# Tuning a nanobody against a Leptospira DNA-binding protein

The target is a Cro/C1-type helix-turn-helix DNA-binding domain protein from Leptospira, and the sequence used may be just one domain of it.

Target sequence: MKDKLEKLLEALSMTKSEFADEYGIHRSTLSEMFSGRVSRLPDPVISRLIIEKNLNATWWHTGTGPILKPFEHQSSDAVKSLALIGKMNRRPKLKKLIDLIVGIEEEYYEQIEAILKTFRK

Starting nanobody (VHH): QVQLQESGGGLVQAGGSLRLSCAASGNIFSTDSMGWYRQAPGKEREFVAAIYSGGSTDYADSVKGRFTISRDNAKNTVYLQMNSLKPEDTAVYYCASFQSDYWGQGTQVTVSS

The predicted pose of the binder on its target:
Amino acid sequence: MKDKLEKLLEALSMTKSEFADEYGIHRSTLSEMFSGRVSRLPDPVISRLIIEKNLNATWWHTGTGPILKPFEHQSSDAVKSLALIGKMNRRPKLKKLIDLIVGIEEEYYEQIEAILKTFRK
Amino acid sequence: QVQLQESGGGLVQAGGSLRLSCAASGNIFSTDSMGWYRQAPGKEREFVAAIYSGGSTDYADSVKGRFTISRDNAKNTVYLQMNSLKPEDTAVYYCASFQSDYWGQGTQVTVSS
Repeated sequence: MKDKLEKLLEALSMTKSEFADEYGIHRSTLSEMFSGRVSRLPDPVISRLIIEKNLNATWWHTGTGPILKPFEHQSSDAVKSLALIGKMNRRPKLKKLIDLIVGIEEEYYEQIEAILKTFRK
Repeated sequence: QVQLQESGGGLVQAGGSLRLSCAASGNIFSTDSMGWYRQAPGKEREFVAAIYSGGSTDYADSVKGRFTISRDNAKNTVYLQMNSLKPEDTAVYYCASFQSDYWGQGTQVTVSS
């Protein structure tokens, strides 16, 4: 597991500390993961990696295929919705913007969309 | 509005080389995990190569040793160098941004025997 986890973190450009903080992993458990003494990640961590970071589950379990794969190849509509909720939870400014939009009358949505598109060139 | 634009496709004889480019624009950055996929007529789109945010790469077994993915972040562009091309490499090649879930419109590569 150590070699796979190192490859995954390198692919994601994440440090071991960032990984532990993001997924709520205690430092002693983190040390055991990279010493090779821990044989698996908790299922909730694996699920979050697939949803939030594009982890290829086939690669994780079998070593075949790319480490990451595009979101559309992994996702049903339900998984895409969970990923959006996850982004909102990690990005308080995004959540605040979404809350503001919910309070606006739908007749203004076309104008809001036009403004937002100017930032998405 | 196009956010990923492929170029560099064309007709080439077997054994030849092509270099594909994928120019990213707008909210898409070549420093994100990026990849190339291809689709031959009547087949499903298949993985070709990826370059990840951390700089590591992956390749499909069928192209290992012949294709090289790279990027130039100053130009916000990802490349696929395709050497020793075979008729089996004939397909439309698509660039993808994994994080933003955007795909390009594709560029045709045709390898004649």

The site combines a helix end around target Ala11 with the stretch from target Pro66 to Glu72, which runs from a loop into a helix. Numbering is sequential along each chain and follows no antibody scheme.

Every complex here is a computed model, so every binding outcome is a prediction. Each mutant is compared with the reference, the best design so far, which is initially the starting nanobody.

## 1. Asp58 to Asn

Changing binder Asp58 to Asn, in CDR2, is predicted to weaken binding. Aspartate rests against target Pro66 and hydrogen-bonds to the backbone of target Ile67. The mutant has no reliable pose, suggesting that a neutral amide of similar shape cannot fully replace the carboxylate.

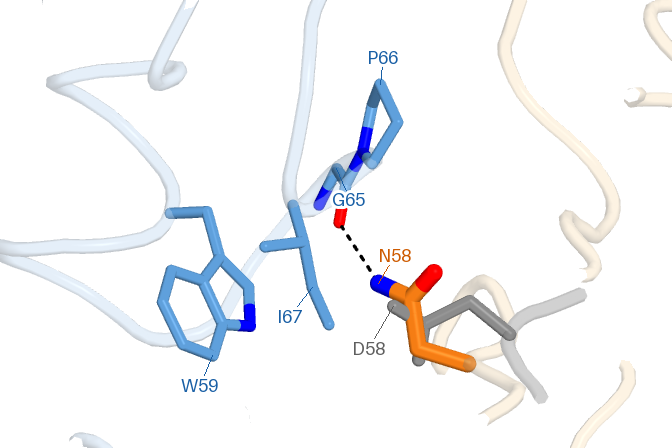
Asp58 to Asn near target Pro66 and Ile67, with the old side chain gray, the new one orange and target residues blue. Each close-up shows one of several predicted models, with close polar atoms joined by dashes; the description keeps to bonds found in a majority of the models.

## 2. Tyr52 to Ile

With Tyr52 changed to Ile, also in CDR2, the binder ranks far worse. Tyrosine lies against target Ala11, Ile67 and Leu68 and hydrogen-bonds to the Ile67 backbone, linking both parts of the site. Isoleucine is shorter and lacks the hydroxyl, which may explain why its complex is uncertain.

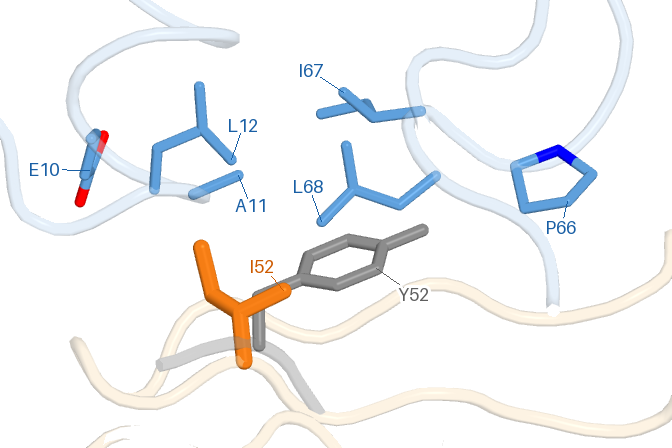
Tyr52 to Ile, laid onto the reference pose near target Ala11, Ile67 and Leu68.

## 3. Tyr52 to Asn

Changing Tyr52 to Asn is predicted to be very harmful. No dependable pose emerges. Asparagine can hydrogen-bond, but probably lacks the reach and nonpolar surface to bridge target Ala11 and Leu68.

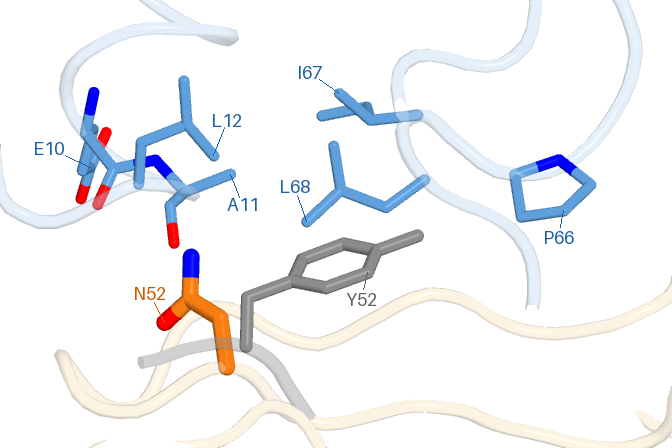
Tyr52 to Asn, overlaid on the reference pose beside target Ala11, Ile67 and Leu68.

## 4. Tyr52 to Trp

The Tyr52 to Trp mutant comes out far behind in the prediction, and its placement is unresolved. Aromaticity alone seems insufficient: the indole is bulkier and cannot offer target Ile67 a hydrogen bond in the same geometry.

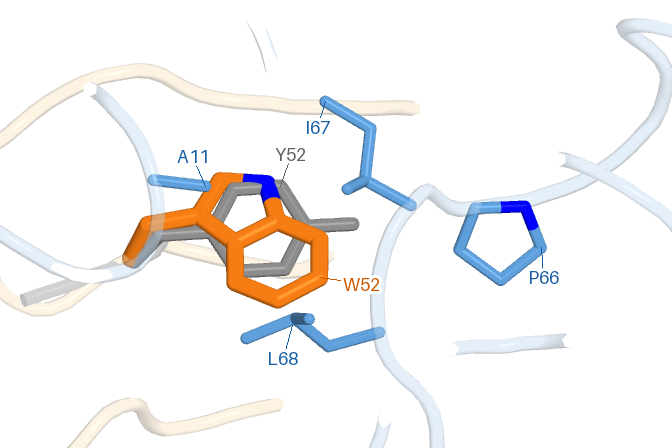
Tyr52 to Trp, superimposed on the reference pose by target Ala11, Ile67 and Leu68.

## 5. Tyr52 to Gly

Changing Tyr52 to Gly is predicted to weaken binding greatly. The model finds no convincing complex, plausibly because both the ring's packing and the hydroxyl's bond disappear with the side chain.

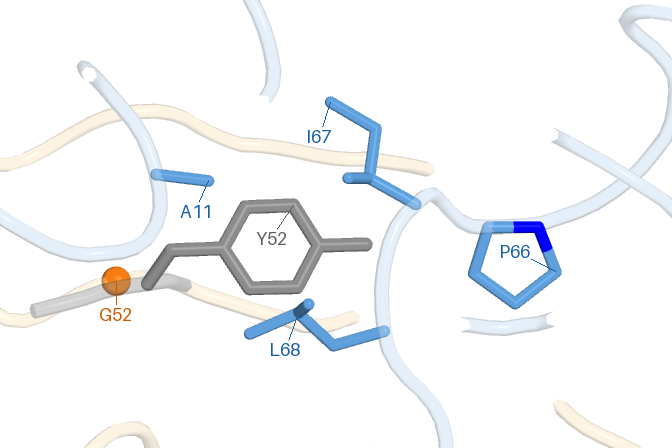
Tyr52 to Gly, placed on the reference pose with target Ala11, Ile67 and Leu68.

## 6. Ser33 to Gly

Changing Ser33 to Gly, in CDR1, ranks worse. Serine only grazes target Ala11 and Leu68, and glycine makes no consistent contact. Binder Ser53 also loses its backbone bond to target Ala11, and binder Asp58 its packing against target Pro66. Ser33 may therefore help hold CDR2 in place.

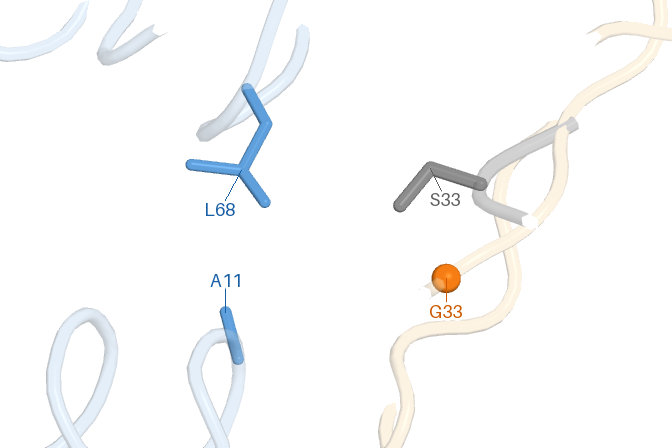
Ser33 to Gly beside target Ala11 and Leu68.

## 7. Tyr52 to Gln

With Tyr52 changed to Gln, the nanobody is predicted to bind much worse and has no trustworthy pose. Glutamine reaches farther than asparagine but offers no ring to target Ala11 and Leu68. Together, the substitutions suggest that this position needs tyrosine's particular pairing of shape and hydroxyl.

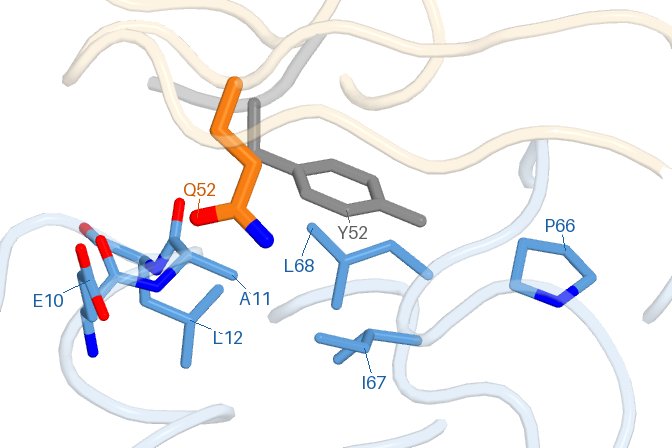
Tyr52 to Gln, laid onto the reference pose near target Ala11, Ile67 and Leu68.

## 8. Phe98 to Asn

Changing Phe98 to Asn, in CDR3, is predicted to be strongly harmful. Phenylalanine sits against target Leu68 and Pro70, both nonpolar. The mutant's pose is uncertain, and a small polar amide is probably a poor partner for that surface.

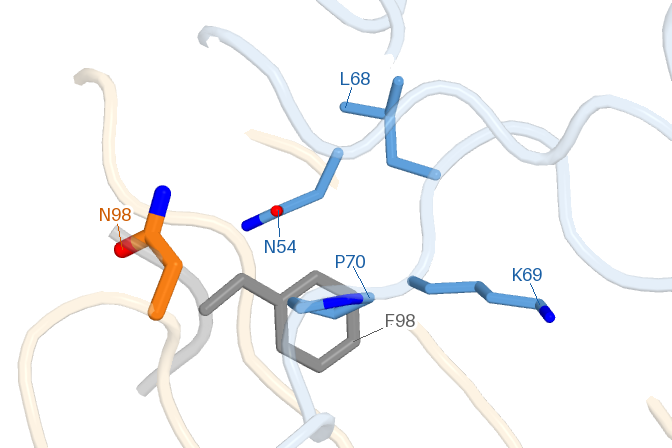
Phe98 to Asn near target Leu68, Lys69 and Pro70.

## 9. Asp101 to Glu

Changing Asp101 to Glu, in CDR3, is predicted to be harmless, ranking about level with the reference. Aspartate touches target Phe71 and hydrogen-bonds to the backbone of target Glu72. Glutamate keeps the charge but no lasting contact, while binder Ser56 gains packing against target Glu10, perhaps compensating. The reference retains Asp101.

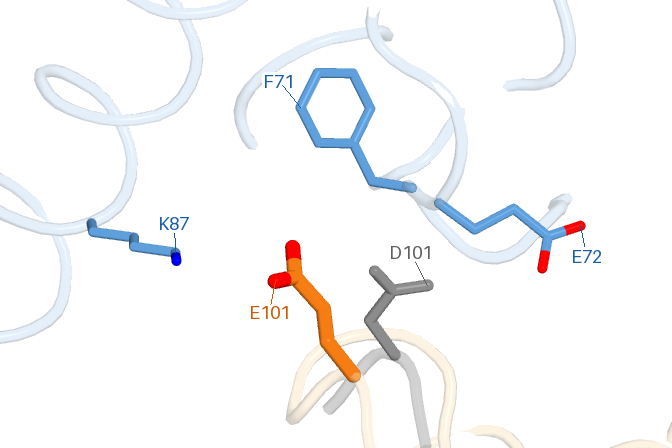
Asp101 to Glu near target Phe71, Glu72 and Lys87.

## 10. Phe98 to Asp

The Phe98 to Asp mutant ranks far worse. It cannot be placed with confidence. Burying a charge against target Leu68 and Pro70 would mean shedding water with little in return, a likely reason.

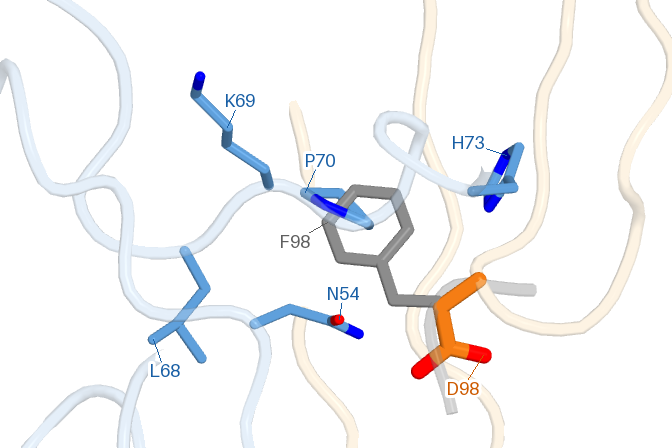
Phe98 to Asp beside target Leu68, Lys69 and Pro70.

## 11. Ser56 to Thr

Changing Ser56 to Thr, in CDR2, is predicted to strengthen binding. Serine only brushes target Glu10 and Ala11, whereas threonine packs against Glu10. Its extra methyl group probably adds contact surface while the hydroxyl is preserved. This mutant becomes the reference.

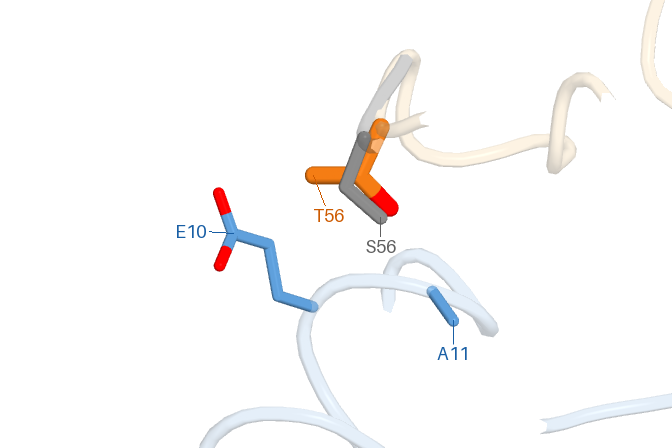
Ser56 to Thr next to target Glu10 and Ala11.

## 12. Gly54 to Asn

Changing binder Gly54 to Asn, in CDR2, comes out far behind in the prediction. Glycine makes a backbone-to-backbone hydrogen bond with target Ala11, and the mutant has no credible pose. A side chain may crowd this close approach or disfavor the shape of the turn.

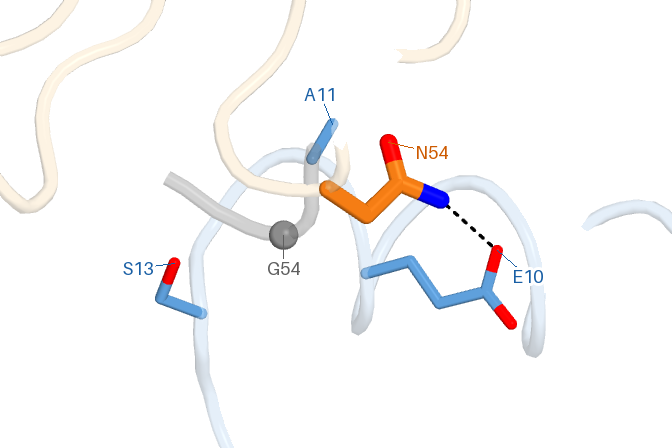
Binder Gly54 to Asn near target Glu10, Ala11 and Ser13.

## 13. Phe98 to Ile

Changing Phe98 to Ile is predicted to be helpful. In the current reference, phenylalanine contacts target Leu68, Lys69 and Pro70, and its backbone hydrogen-bonds to target Asn54. Isoleucine keeps the packing without that bond, and binder Gln99 gains contact with target Lys53.

Given the asparagine and aspartate results, nonpolar character seems to matter more here than a ring. The new reference carries Thr56 and Ile98.

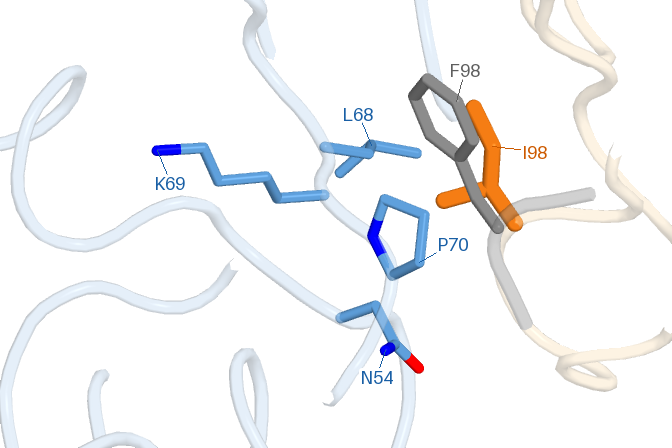
Phe98 to Ile with target Asn54, Leu68, Lys69 and Pro70.

## 14. Asp101 to Ser

With Asp101 changed to Ser, the design is predicted to bind worse. In this reference, aspartate forms a salt bridge with target Lys87 and its backbone bonds to target Arg91, although it lies near the like-charged target Glu72. Serine instead touches target Phe71 and bonds to its backbone.

Binder Arg45 also loses contact with target His73, and binder Gln99 with target Lys53 and Arg90. The negative charge may help anchor CDR3.

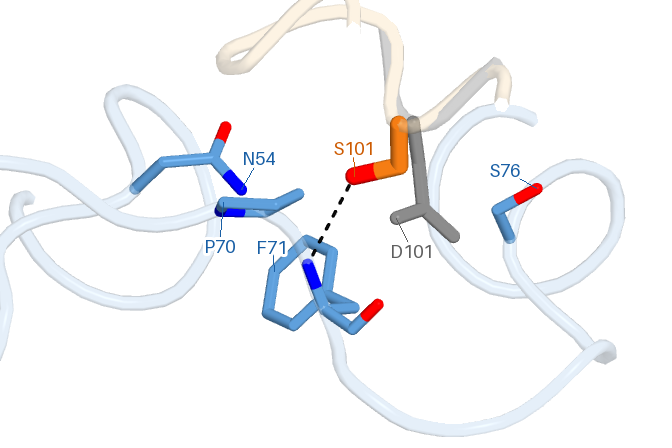
Asp101 to Ser near target Asn54, Pro70 and Phe71, with the old binder laid onto the new pose.

## 15. Gly54 to Glu

Changing binder Gly54 to Glu is predicted to weaken binding sharply. The backbone bond to target Ala11 gives way to an uncertain complex. As with asparagine, the added side chain probably fits badly, and its charge may also be unwelcome near target Glu10.

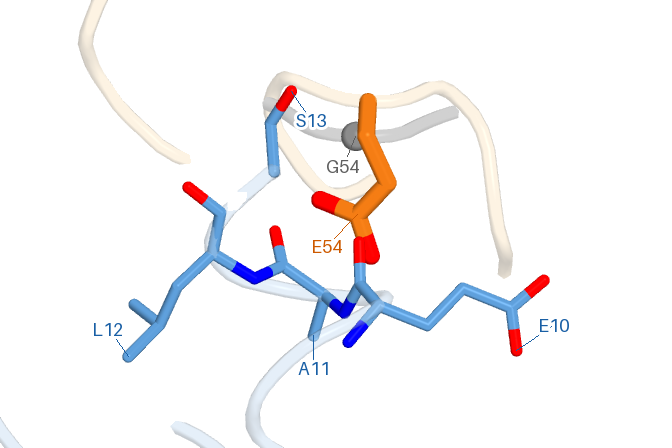
Binder Gly54 to Glu, overlaid on the reference pose by target Glu10, Ala11 and Ser13.

## 16. Gly54 to Asn, with Ile98 present

On the current reference, changing binder Gly54 to Asn ranks far worse. This time there is a pose to inspect: asparagine packs against target Glu10 but loses the backbone bond to target Ala11. Binder Thr56 loses its own Glu10 contact, and binder Tyr37 and Arg45 lose target His73. The side chain appears to unsettle even distant parts of the interface.

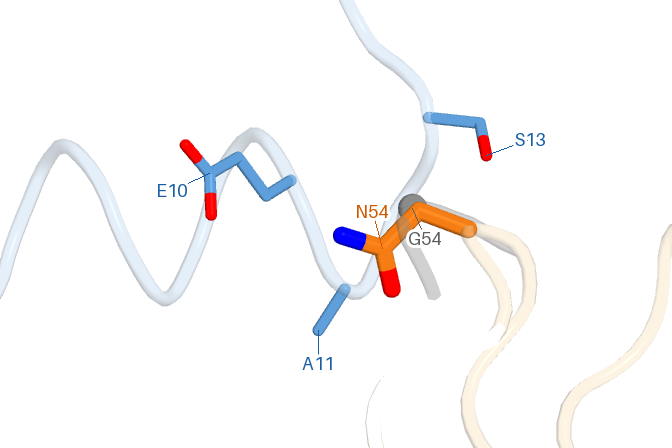
Binder Gly54 to Asn beside target Glu10, Ala11 and Ser13.

## 17. Asp58 to Leu

Changing Asp58 to Leu is predicted to be very harmful, leaving the pose in doubt. Leucine could in principle pack against target Pro66, but its side chain cannot hydrogen-bond to the target Ile67 backbone. With asparagine also behind, the carboxylate itself seems important.

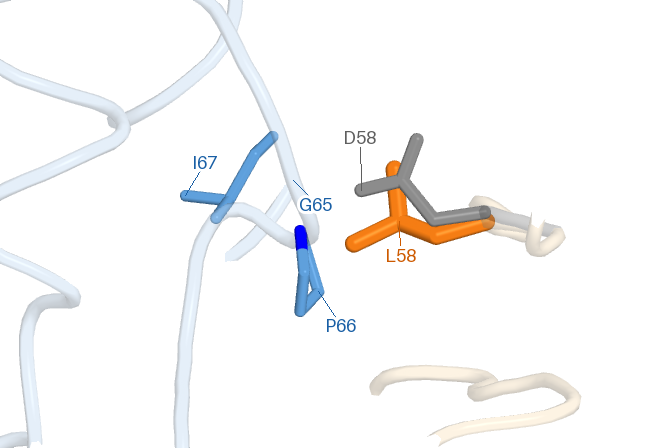
Asp58 to Leu, superimposed on the reference pose near target Gly65, Pro66 and Ile67.

## 18. Asp101 to Tyr

The Asp101 to Tyr mutant comes out behind in the prediction. Tyrosine trades the links to target Lys87 and Arg91 for packing against target Phe71, Ser76 and Lys80. Binder Ile98 gains contact with target Asn54, but binder Tyr37 and Arg45 lose target His73, and binder Gln99 loses target Lys53.

Both neutral replacements rank worse while glutamate was level on an earlier reference, which points to a preference for negative charge.

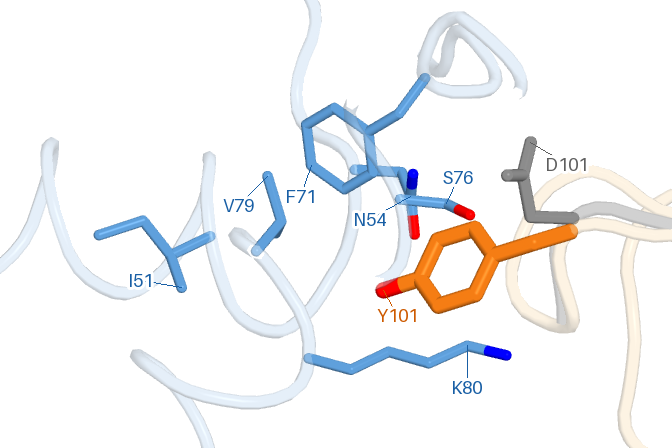
Asp101 to Tyr near target Phe71, Ser76 and Lys80, with the old binder laid onto the new pose.

## 19. Ser53 to Ala

With Ser53 changed to Ala, in CDR2, the binder is predicted to bind better. In the reference, serine's side chain hydrogen-bonds to the backbone of target Ala11, whereas alanine makes a bond through its own backbone. Binder Gln99 loses contact with target Lys53. Removing the hydroxyl may let the backbones meet more favorably, though the contacts do not settle this. The change is kept.

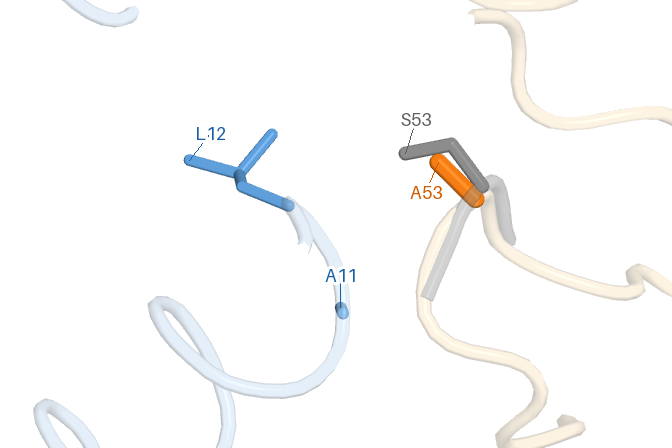
Binder Ser53 to Ala beside target Ala11 and Leu12.

## What this target wants from a binder

The best design combines Ser53 to Ala, Ser56 to Thr and Phe98 to Ile. It ranks far better than the start, and its interface is predicted with confidence.

Final nanobody: QVQLQESGGGLVQAGGSLRLSCAASGNIFSTDSMGWYRQAPGKEREFVAAIYAGGTTDYADSVKGRFTISRDNAKNTVYLQMNSLKPEDTAVYYCASIQSDYWGQGTQVTVSS

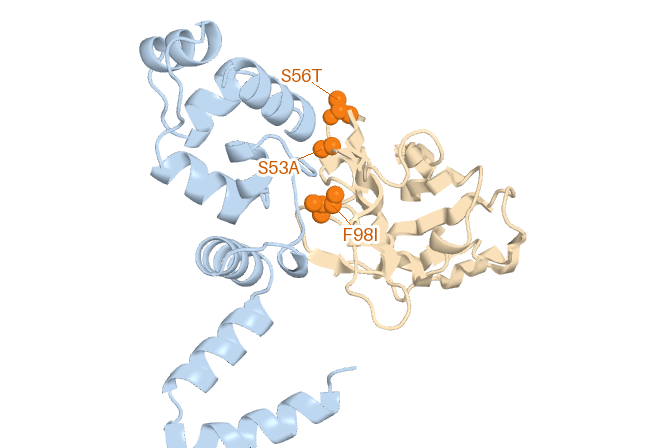
The final complex, with the target pale blue, the binder pale orange and the side chains changed from the start as orange spheres.

In CDR2, the predictions favor tyrosine at 52 to span target Ala11, Ile67 and Leu68, and aspartate at 58 to meet target Pro66 and the Ile67 backbone. They favor alanine at 53 and glycine at 54 for backbone bonds to target Ala11, with threonine at 56 against target Glu10.

In CDR3, they favor a nonpolar side chain at 98, with isoleucine the best tried, over target Leu68, Lys69 and Pro70. Position 101 suits an acid, and in the final model its salt-bridge partner is target Arg90. Binder framework residues Tyr37, Arg45, Phe47 and Trp103, never varied here, complete the interface along target Pro66, Pro70, Glu72 and His73.

The predictions argue against replacing binder Tyr52 or Asp58, adding a side chain at 54 or removing the one at 33. They also disfavor small polar or acidic residues at 98 and loss of the negative charge at 101.